# Fitting a nanobody to a bacterial glutaredoxin

A protein surface that mixes charged side chains with small nonpolar patches poses a chemical problem: a binder must cover the greasy parts without stranding the charges away from water. Our target, a glutaredoxin family protein from Betaproteobacteria, offers such a site, built mostly of loops and helices.

Target sequence: MSIDSLPYAVRVAAENYPVTLYTSADCTKECKDARDLLNSRGVPFAERMVQKQEDVDELKQLVGDYFVPALKVGKQSFRGFEAGAWNNLLDLAGYPKTAPYGSKPSGGLAK

Starting nanobody: QVQLVESGGGLVQAGGSLRLSCAASESLSNFKAMGWFRQAPGPEREFVATIRLKIGFTYYRNSVKGRFTISRDNAKNTVYLQMNNMKPEDTAVYYCAANRRYSLSLTEDYDYWGQGTQVTVSS

This is the structural model for those sequences.
Amino acid sequence: MSIDSLPYAVRVAAENYPVTLYTSADCTKECKDARDLLNSRGVPFAERMVQKQEDVDELKQLVGDYFVPALKVGKQSFRGFEAGAWNNLLDLAGYPKTAPYGSKPSGGLAK
Amino acid sequence: QVQLVESGGGLVQAGGSLRLSCAASESLSNFKAMGWFRQAPGPEREFVATIRLKIGFTYYRNSVKGRFTISRDNAKNTVYLQMNNMKPEDTAVYYCAANRRYSLSLTEDYDYWGQGTQVTVSS
Repeated sequence: MSIDSLPYAVRVAAENYPVTLYTSADCTKECKDARDLLNSRGVPFAERMVQKQEDVDELKQLVGDYFVPALKVGKQSFRGFEAGAWNNLLDLAGYPKTAPYGSKPSGGLAK
Repeated sequence: QVQLVESGGGLVQAGGSLRLSCAASESLSNFKAMGWFRQAPGPEREFVATIRLKIGFTYYRNSVKGRFTISRDNAKNTVYLQMNNMKPEDTAVYYCAANRRYSLSLTEDYDYWGQGTQVTVSS
């Protein structure tokens, strides 16, 4: 997904405060809820699926232990899905509260 | 009421092997992770190994990686810890633990615990 096709406010927020969602293959409900929240607000994000021990070590540095889902917004992070806390992080980063019309970003997964 | 029962502890010489078992009172499919923690004389219970039960993903404390292997047998509702090339530093009470969460290695994220089994490694 091209960042140039996003509304101005979303583009500015994404450049200053990139969003990464951390998930695992056995995370179903909470990870779906996490994706739904980000998509409902039109937030572009990268999804990192934990597949090996090095991925766990990365999460330990970010949120203190392996726990999915986890959200990184710029330099801030939050362990687990909690809609109020996630909305606060996104609000502080300048993401709009709802997706603008016609905007449905998918997580552009980094390989 | 969930019960986890450890067995297989005992005395072993340095370099030796032991296999611990943890039998659960209900299906392993009711949990998201099971694992092993240990407590030597001293302040804290430390993480040893866990397995995400649905997908089989395993995670180990660095000091045991390559020497210990966690596995499961769903038909027996049992998780195992194979401990090879044991060292005196491995001496501890080993606890089986289980959770229904997406966490792996923090003691506070495990809701169900066994009573522990003593493992002693003599030099």

Every structure here, and every gain, loss or tie, is a computational estimate rather than a measurement. Residues are numbered sequentially along each chain, not by an antibody scheme. Mutations are always in the nanobody, and each mutant is made from the running best, initially the starting design.

1. F57D changes Phe57 in CDR2, which rests against the target's Gln51, Lys52 and Val56. Set against the running best, this mutant is predicted to be a far weaker binder. No reliable pose emerges, so its contacts are unknown. A small, charged carboxylate is probably a poor substitute for a ring beside a valine.

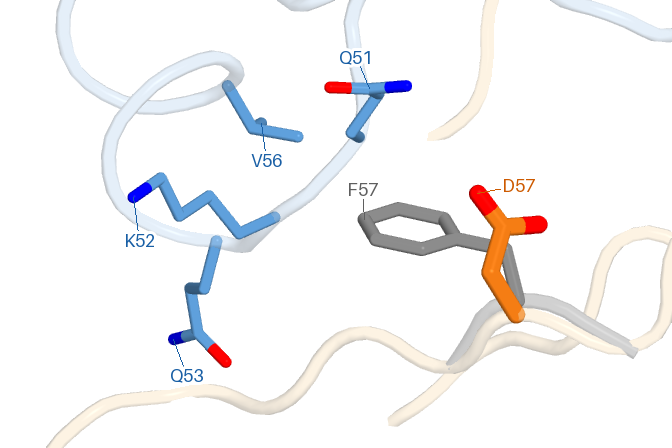
F57D laid onto the earlier pose near target Gln51, Lys52 and Val56, with the old side chain gray, the new one orange and target residues blue. Only one of the repeated predictions is pictured each time, with dashes for its possible hydrogen bonds; the text follows the consensus of the predictions, so the two can differ.

2. L106V shortens Leu106 in CDR3, which touches the target's Asp65 and hydrogen-bonds to it through the backbone. The mutant is expected to bind much like the running best, which stays. Valine still touches Asp65, but the hydrogen bond goes, as does a contact between binder Ser103 and target Phe67. Neither seems essential.

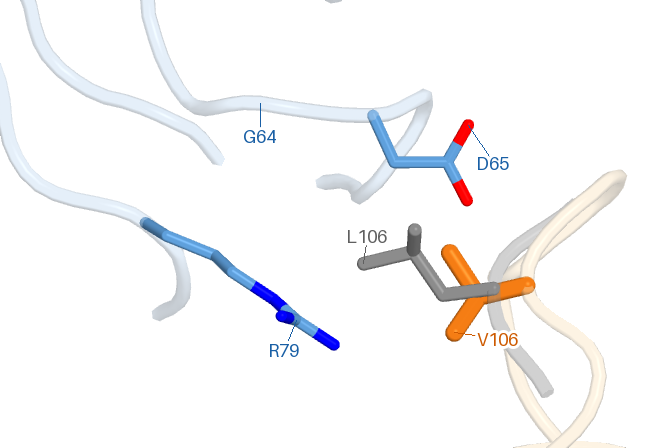
L106V beside target Gly64, Asp65 and Arg79.

3. F57L and L104G come together. Phe57 meets the target's Gln51, Lys52 and Val56, while Leu104 in CDR3 meets Val56 and Tyr66. The pair improves predicted affinity and becomes the running best. The pose shifts: Leu57 keeps the old partners and adds Val50, Gln53 and Tyr66, while Gly104 only grazes the target. Binder Lys32 gains a hydrogen bond to the Asp26 backbone and binder Thr58 a backbone bond to Gln53, though binder Tyr59 loses its bond to Asp57. Removing bulk may let CDR2 settle closer, but neither mutation can be credited alone.

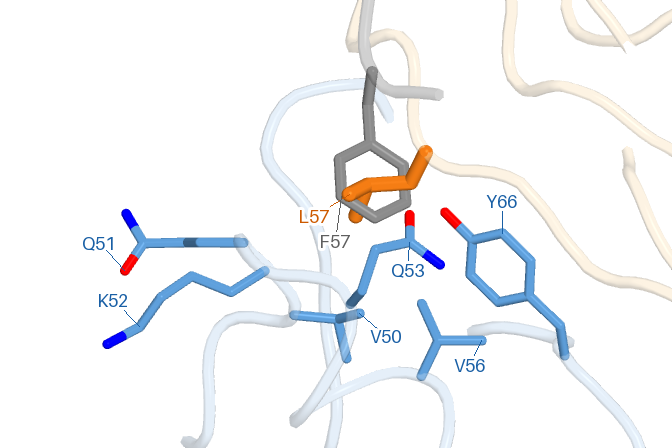
F57L among target Val50, Gln51, Lys52, Gln53, Val56 and Tyr66.

4. R52E and L57P both alter CDR2. Arg52 forms a salt bridge with the target's Asp26 and touches Tyr66, and Leu57 occupies the patch around Val50, Val56 and Tyr66. This mutant is modelled as a much weaker binder and is dropped. It cannot be placed with confidence. Glutamate could repel Asp26 and proline could distort the loop, and either might be enough.

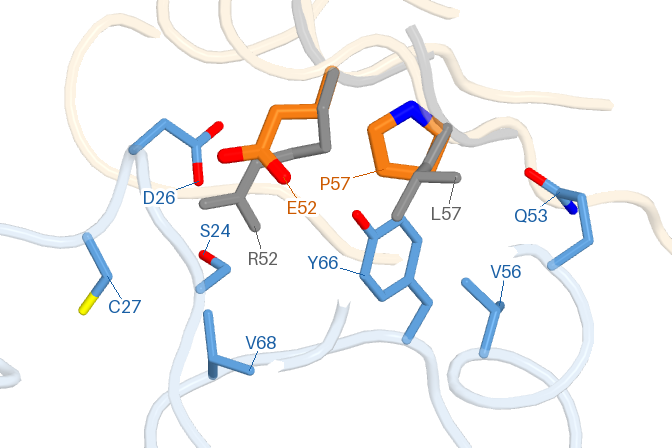
R52E and L57P laid onto the earlier pose near target Asp26, Val56 and Tyr66.

5. I55V trims a carbon from Ile55 in CDR2, which leans on the target's Asp26. The mutant is predicted to bind more tightly and takes over as the running best. Val55 touches the same aspartate, so the contacts do not explain the gain.

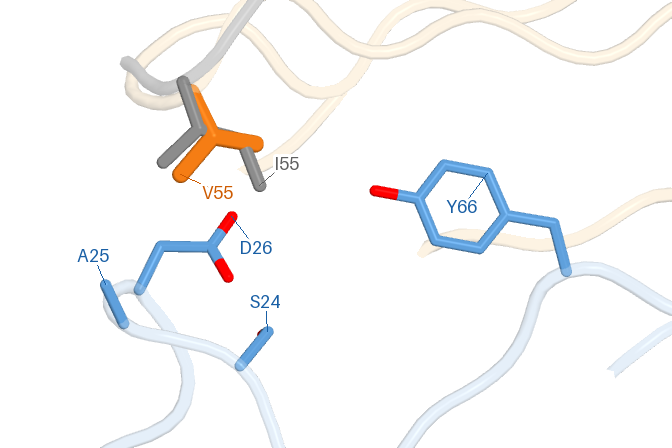
I55V near target Ala25, Asp26 and Tyr66.

6. L57H and R101K change Leu57, in its patch around target Val56, and Arg101 in CDR3, which forms a salt bridge with the target's Glu30. Together they severely compromise computed affinity and are not kept. His57 hydrogen-bonds to Tyr66 and the Gln51 backbone but loses Lys52 and Gln53, and Lys101 hardly reaches Glu30. The new bonds may not repay the burial of a polar ring, though this mutant alone cannot apportion blame.

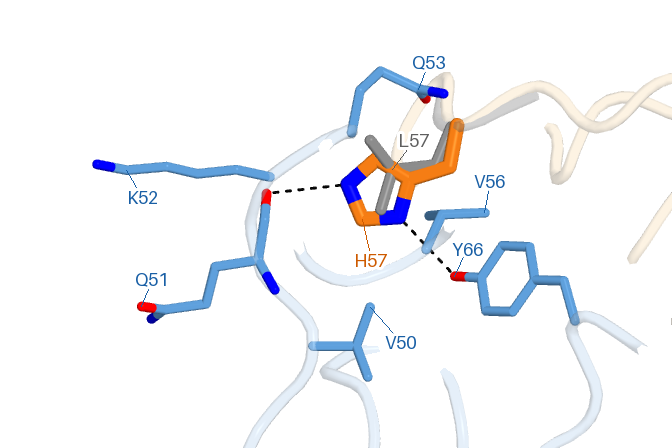
L57H among target Val50, Gln51, Val56 and Tyr66.

7. R52V and T58Y replace Arg52, the partner of target Asp26 and Tyr66, and Thr58 in CDR2, whose backbone bonds to target Gln53. Against the running best, this is a far weaker predicted binder. Val52 keeps only Tyr66, while Tyr58 retains the backbone bond and also lies against Gln53. Binder Lys32 now pairs with Asp26, and binder Tyr59 loses Tyr66. Losing the arginine's salt bridge is a plausible cause, but the added tyrosine may contribute.

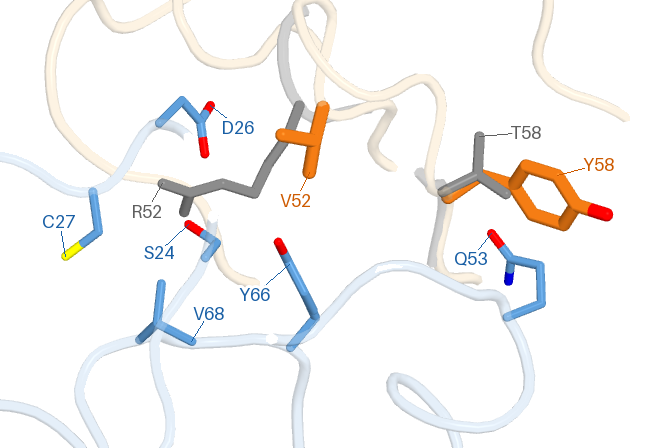
R52V and T58Y near target Asp26, Gln53 and Tyr66.

8. L57W puts the largest side chain in place of Leu57, which touches the target's Val50, Gln51, Lys52, Gln53, Val56 and Tyr66. The mutant is expected to bind far more loosely and is set aside. Trp57 keeps only Val50, Gln51 and Tyr66, suggesting that the broad indole cannot sit where leucine does.

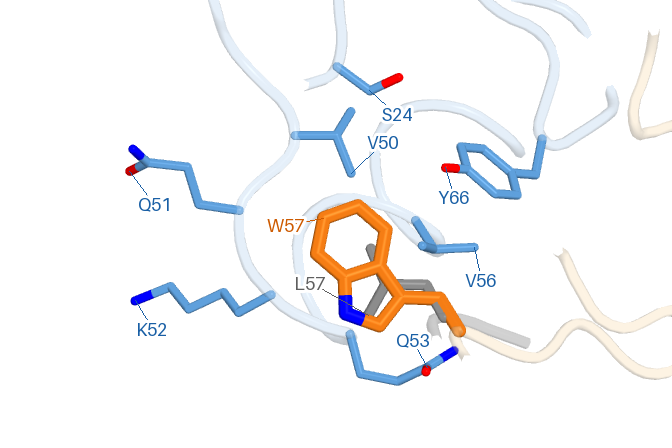
L57W among target Val50, Gln51, Val56 and Tyr66.

9. R101K, now alone, swaps the arginine that pairs with the target's Glu30. Predicted affinity is conserved, and the running best stands. Lys101 touches Glu30 and keeps the salt bridge, so either positive residue seems to serve. This points to L57H as the likelier cause of the loss in mutant 6.

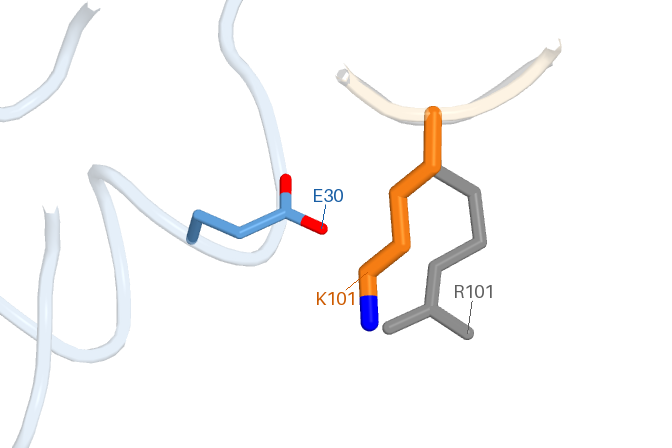
R101K beside target Glu30.

10. V55L and L106K change Val55, against the target's Asp26, and Leu106, which in the current pose lies against the target's Arg79. The mutant is computed to be a roughly equivalent binder and is not adopted. Leu55 still meets Asp26, although binder Lys54 no longer does, and Lys106 stays against Arg79 despite their like charges. Both positions look tolerant, unless opposing effects cancel.

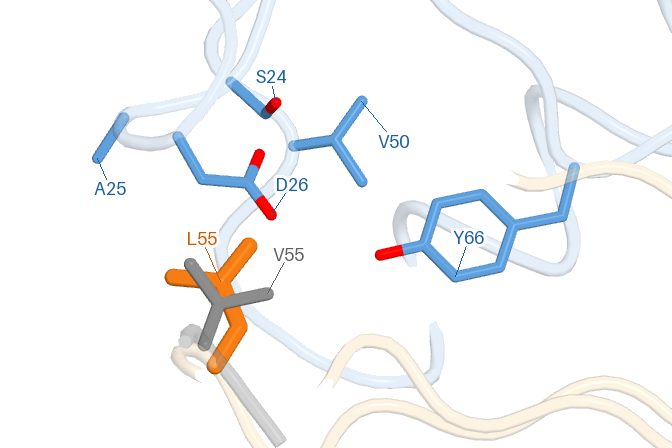
V55L near target Ala25, Asp26 and Tyr66.

11. Y59R replaces Tyr59 in CDR2, which lies across the target's Val56, Lys60, Asp65 and Tyr66 and hydrogen-bonds to the Gly64 backbone. The mutant is predicted to bind much more loosely than the running best. Arg59 gains a salt bridge with Asp65, but puts a positive charge near Lys60 and loses Val56 and the Gly64 bond. The ion pair apparently cannot replace the ring and its hydroxyl.

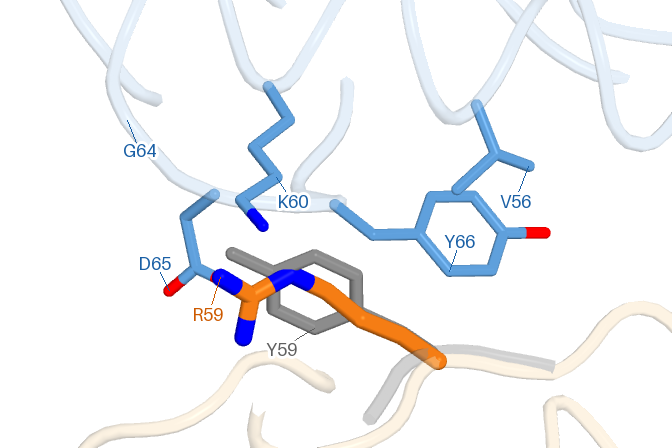
Y59R among target Val56, Lys60, Gly64, Asp65 and Tyr66.

12. Y59I tries an aliphatic side chain in place of the same tyrosine, with its reach from target Val56 to Gly64. Modelled affinity falls steeply, so Tyr59 stays. Ile59 touches Lys60, Asp65 and Tyr66, and binder Tyr60 gains a backbone bond to Lys60. Like arginine, however, isoleucine misses Val56 and the Gly64 bond, which suggests that these shared losses matter.

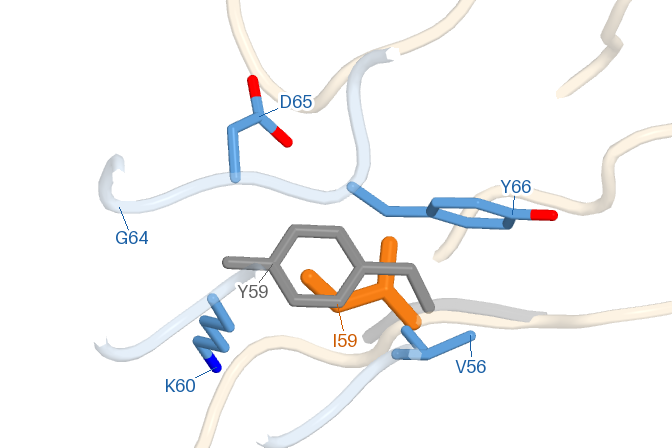
Y59I among target Val56, Lys60, Gly64, Asp65 and Tyr66.

13. L57R and R101Y remove Leu57 from the patch around target Val56 and Arg101 from its salt bridge with target Glu30. The result is a far weaker predicted binder, and it is discarded. No trustworthy pose is found. A new charge near the target's Lys52 and a lost ion pair are both possible causes.

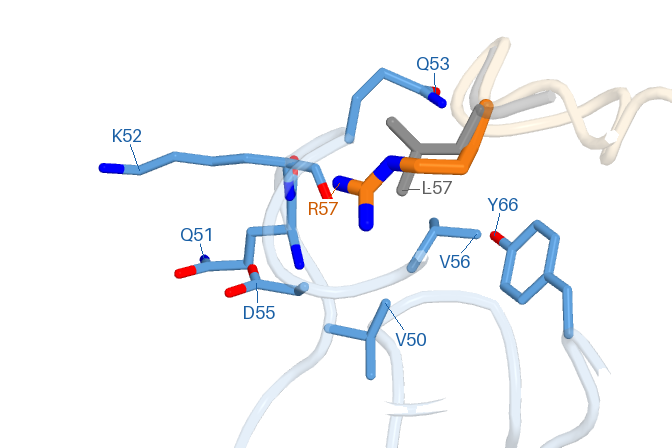
L57R laid onto the earlier pose near target Val50, Lys52, Val56 and Tyr66.

14. Y102F and S103R alter neighbours in CDR3. Tyr102 contacts the target's Glu30 and Phe67, while Ser103 only brushes Tyr66, Phe67 and Arg79. The mutant is expected to bind more loosely and is not kept. Phe102 has just glancing contact with Glu30, Phe67 and Val68, and Arg103 makes no firm contact either. The loop may sit less snugly, through either mutation or both.

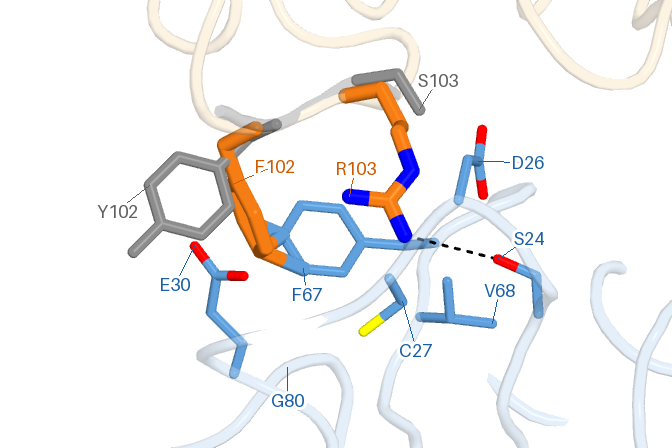
Y102F and S103R near target Asp26, Glu30, Phe67 and Val68.

15. L57I exchanges Leu57, nestled among target Val50, Val56, Tyr66 and their neighbours, for its isomer. Computed affinity is heavily compromised, and leucine remains. Ile57 touches only Gln51 and Tyr66, and binder Thr58 loses its backbone bond to Gln53. With size and greasiness unchanged, shape is the likely reason: isoleucine branches closer to the backbone.

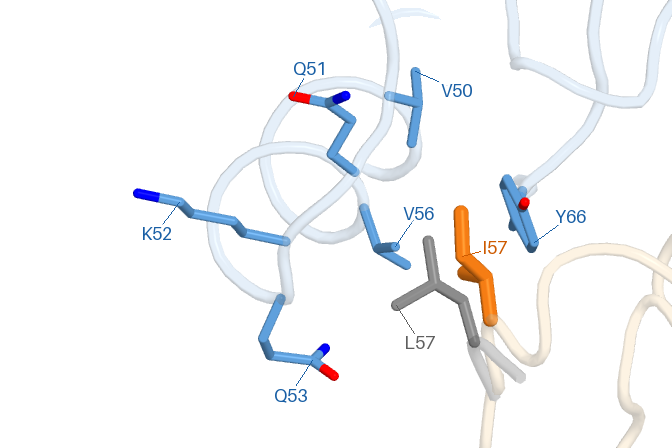
L57I among target Val50, Gln51, Gln53, Val56 and Tyr66.

16. L57Y and Y102I replace Leu57, in the patch around target Val56, and Tyr102, against target Glu30 and Phe67. This mutant is modelled as a much weaker binder than the running best. Tyr57 keeps all of leucine's partners except Gln53 and hydrogen-bonds to the backbones of Gln51 and Lys52, while Ile102 keeps only Phe67. As with histidine, extra hydrogen bonds at 57 bring no rescue, though Y102I may share the blame.

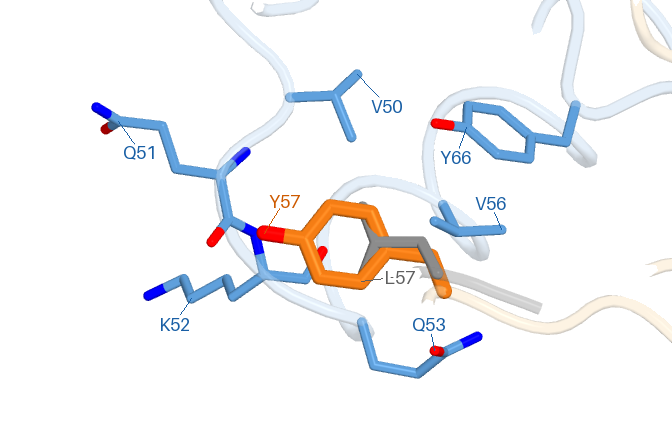
L57Y among target Val50, Gln51, Lys52, Val56 and Tyr66.

17. Y102L changes only Tyr102, the ring against the target's Glu30 and Phe67. The mutant is predicted to bind more tightly and becomes the running best. Leu102 keeps Glu30, gives up Phe67 and gains Asp26 and Cys27. Its shape may suit this loop better than a flat ring does.

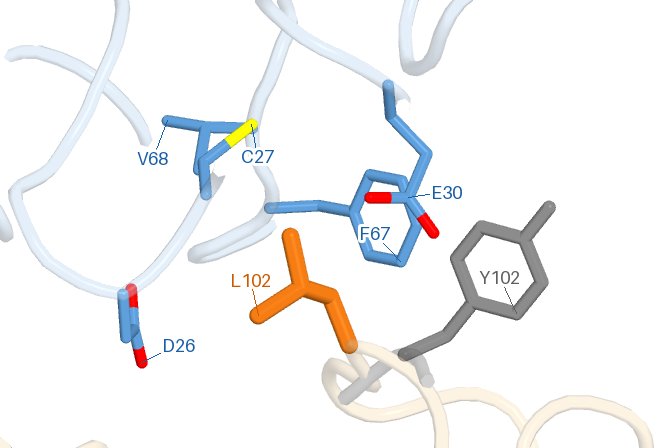
Y102L near target Asp26, Cys27, Glu30 and Phe67.

The best design overall carries I55V, F57L, Y102L and L104G. It is predicted to bind far better than the starting nanobody, with moderate confidence in the modelled interface.

Final nanobody: QVQLVESGGGLVQAGGSLRLSCAASESLSNFKAMGWFRQAPGPEREFVATIRLKVGLTYYRNSVKGRFTISRDNAKNTVYLQMNNMKPEDTAVYYCAANRRLSGSLTEDYDYWGQGTQVTVSS

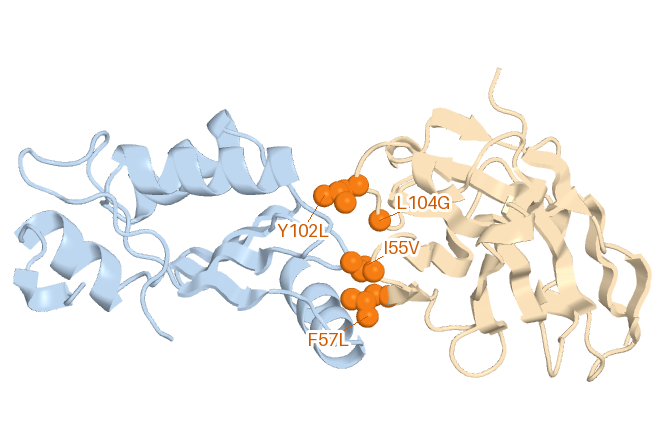
The final complex, with the target pale blue, the binder pale orange and side chains that differ from the start as orange spheres.

What does this target want? The predictions favor a CDR2 that fits the surface around its Val56 and Tyr66. Binder position 57 does best with leucine, which arrived alongside glycine at 104; both isoleucine and tryptophan fit poorly, and every mutant with a polar, charged or proline residue there fares badly. Position 59 favors tyrosine, which reaches both Val56 and the Gly64 backbone.

Around the target's Asp26, the predictions favor keeping binder Arg52, although it was never changed alone, with valine at 55 and leucine at 102, which also meets Cys27 and Glu30. Binder Ser105 hydrogen-bonds to Asp65 and binder Asp109 pairs with Arg79, but neither was tested. Position 101 accepts arginine or lysine, and 106 appears forgiving. The main thing to avoid is trading the close fit at 57 or 59 for a new hydrogen bond or salt bridge, an exchange that never pays in these models.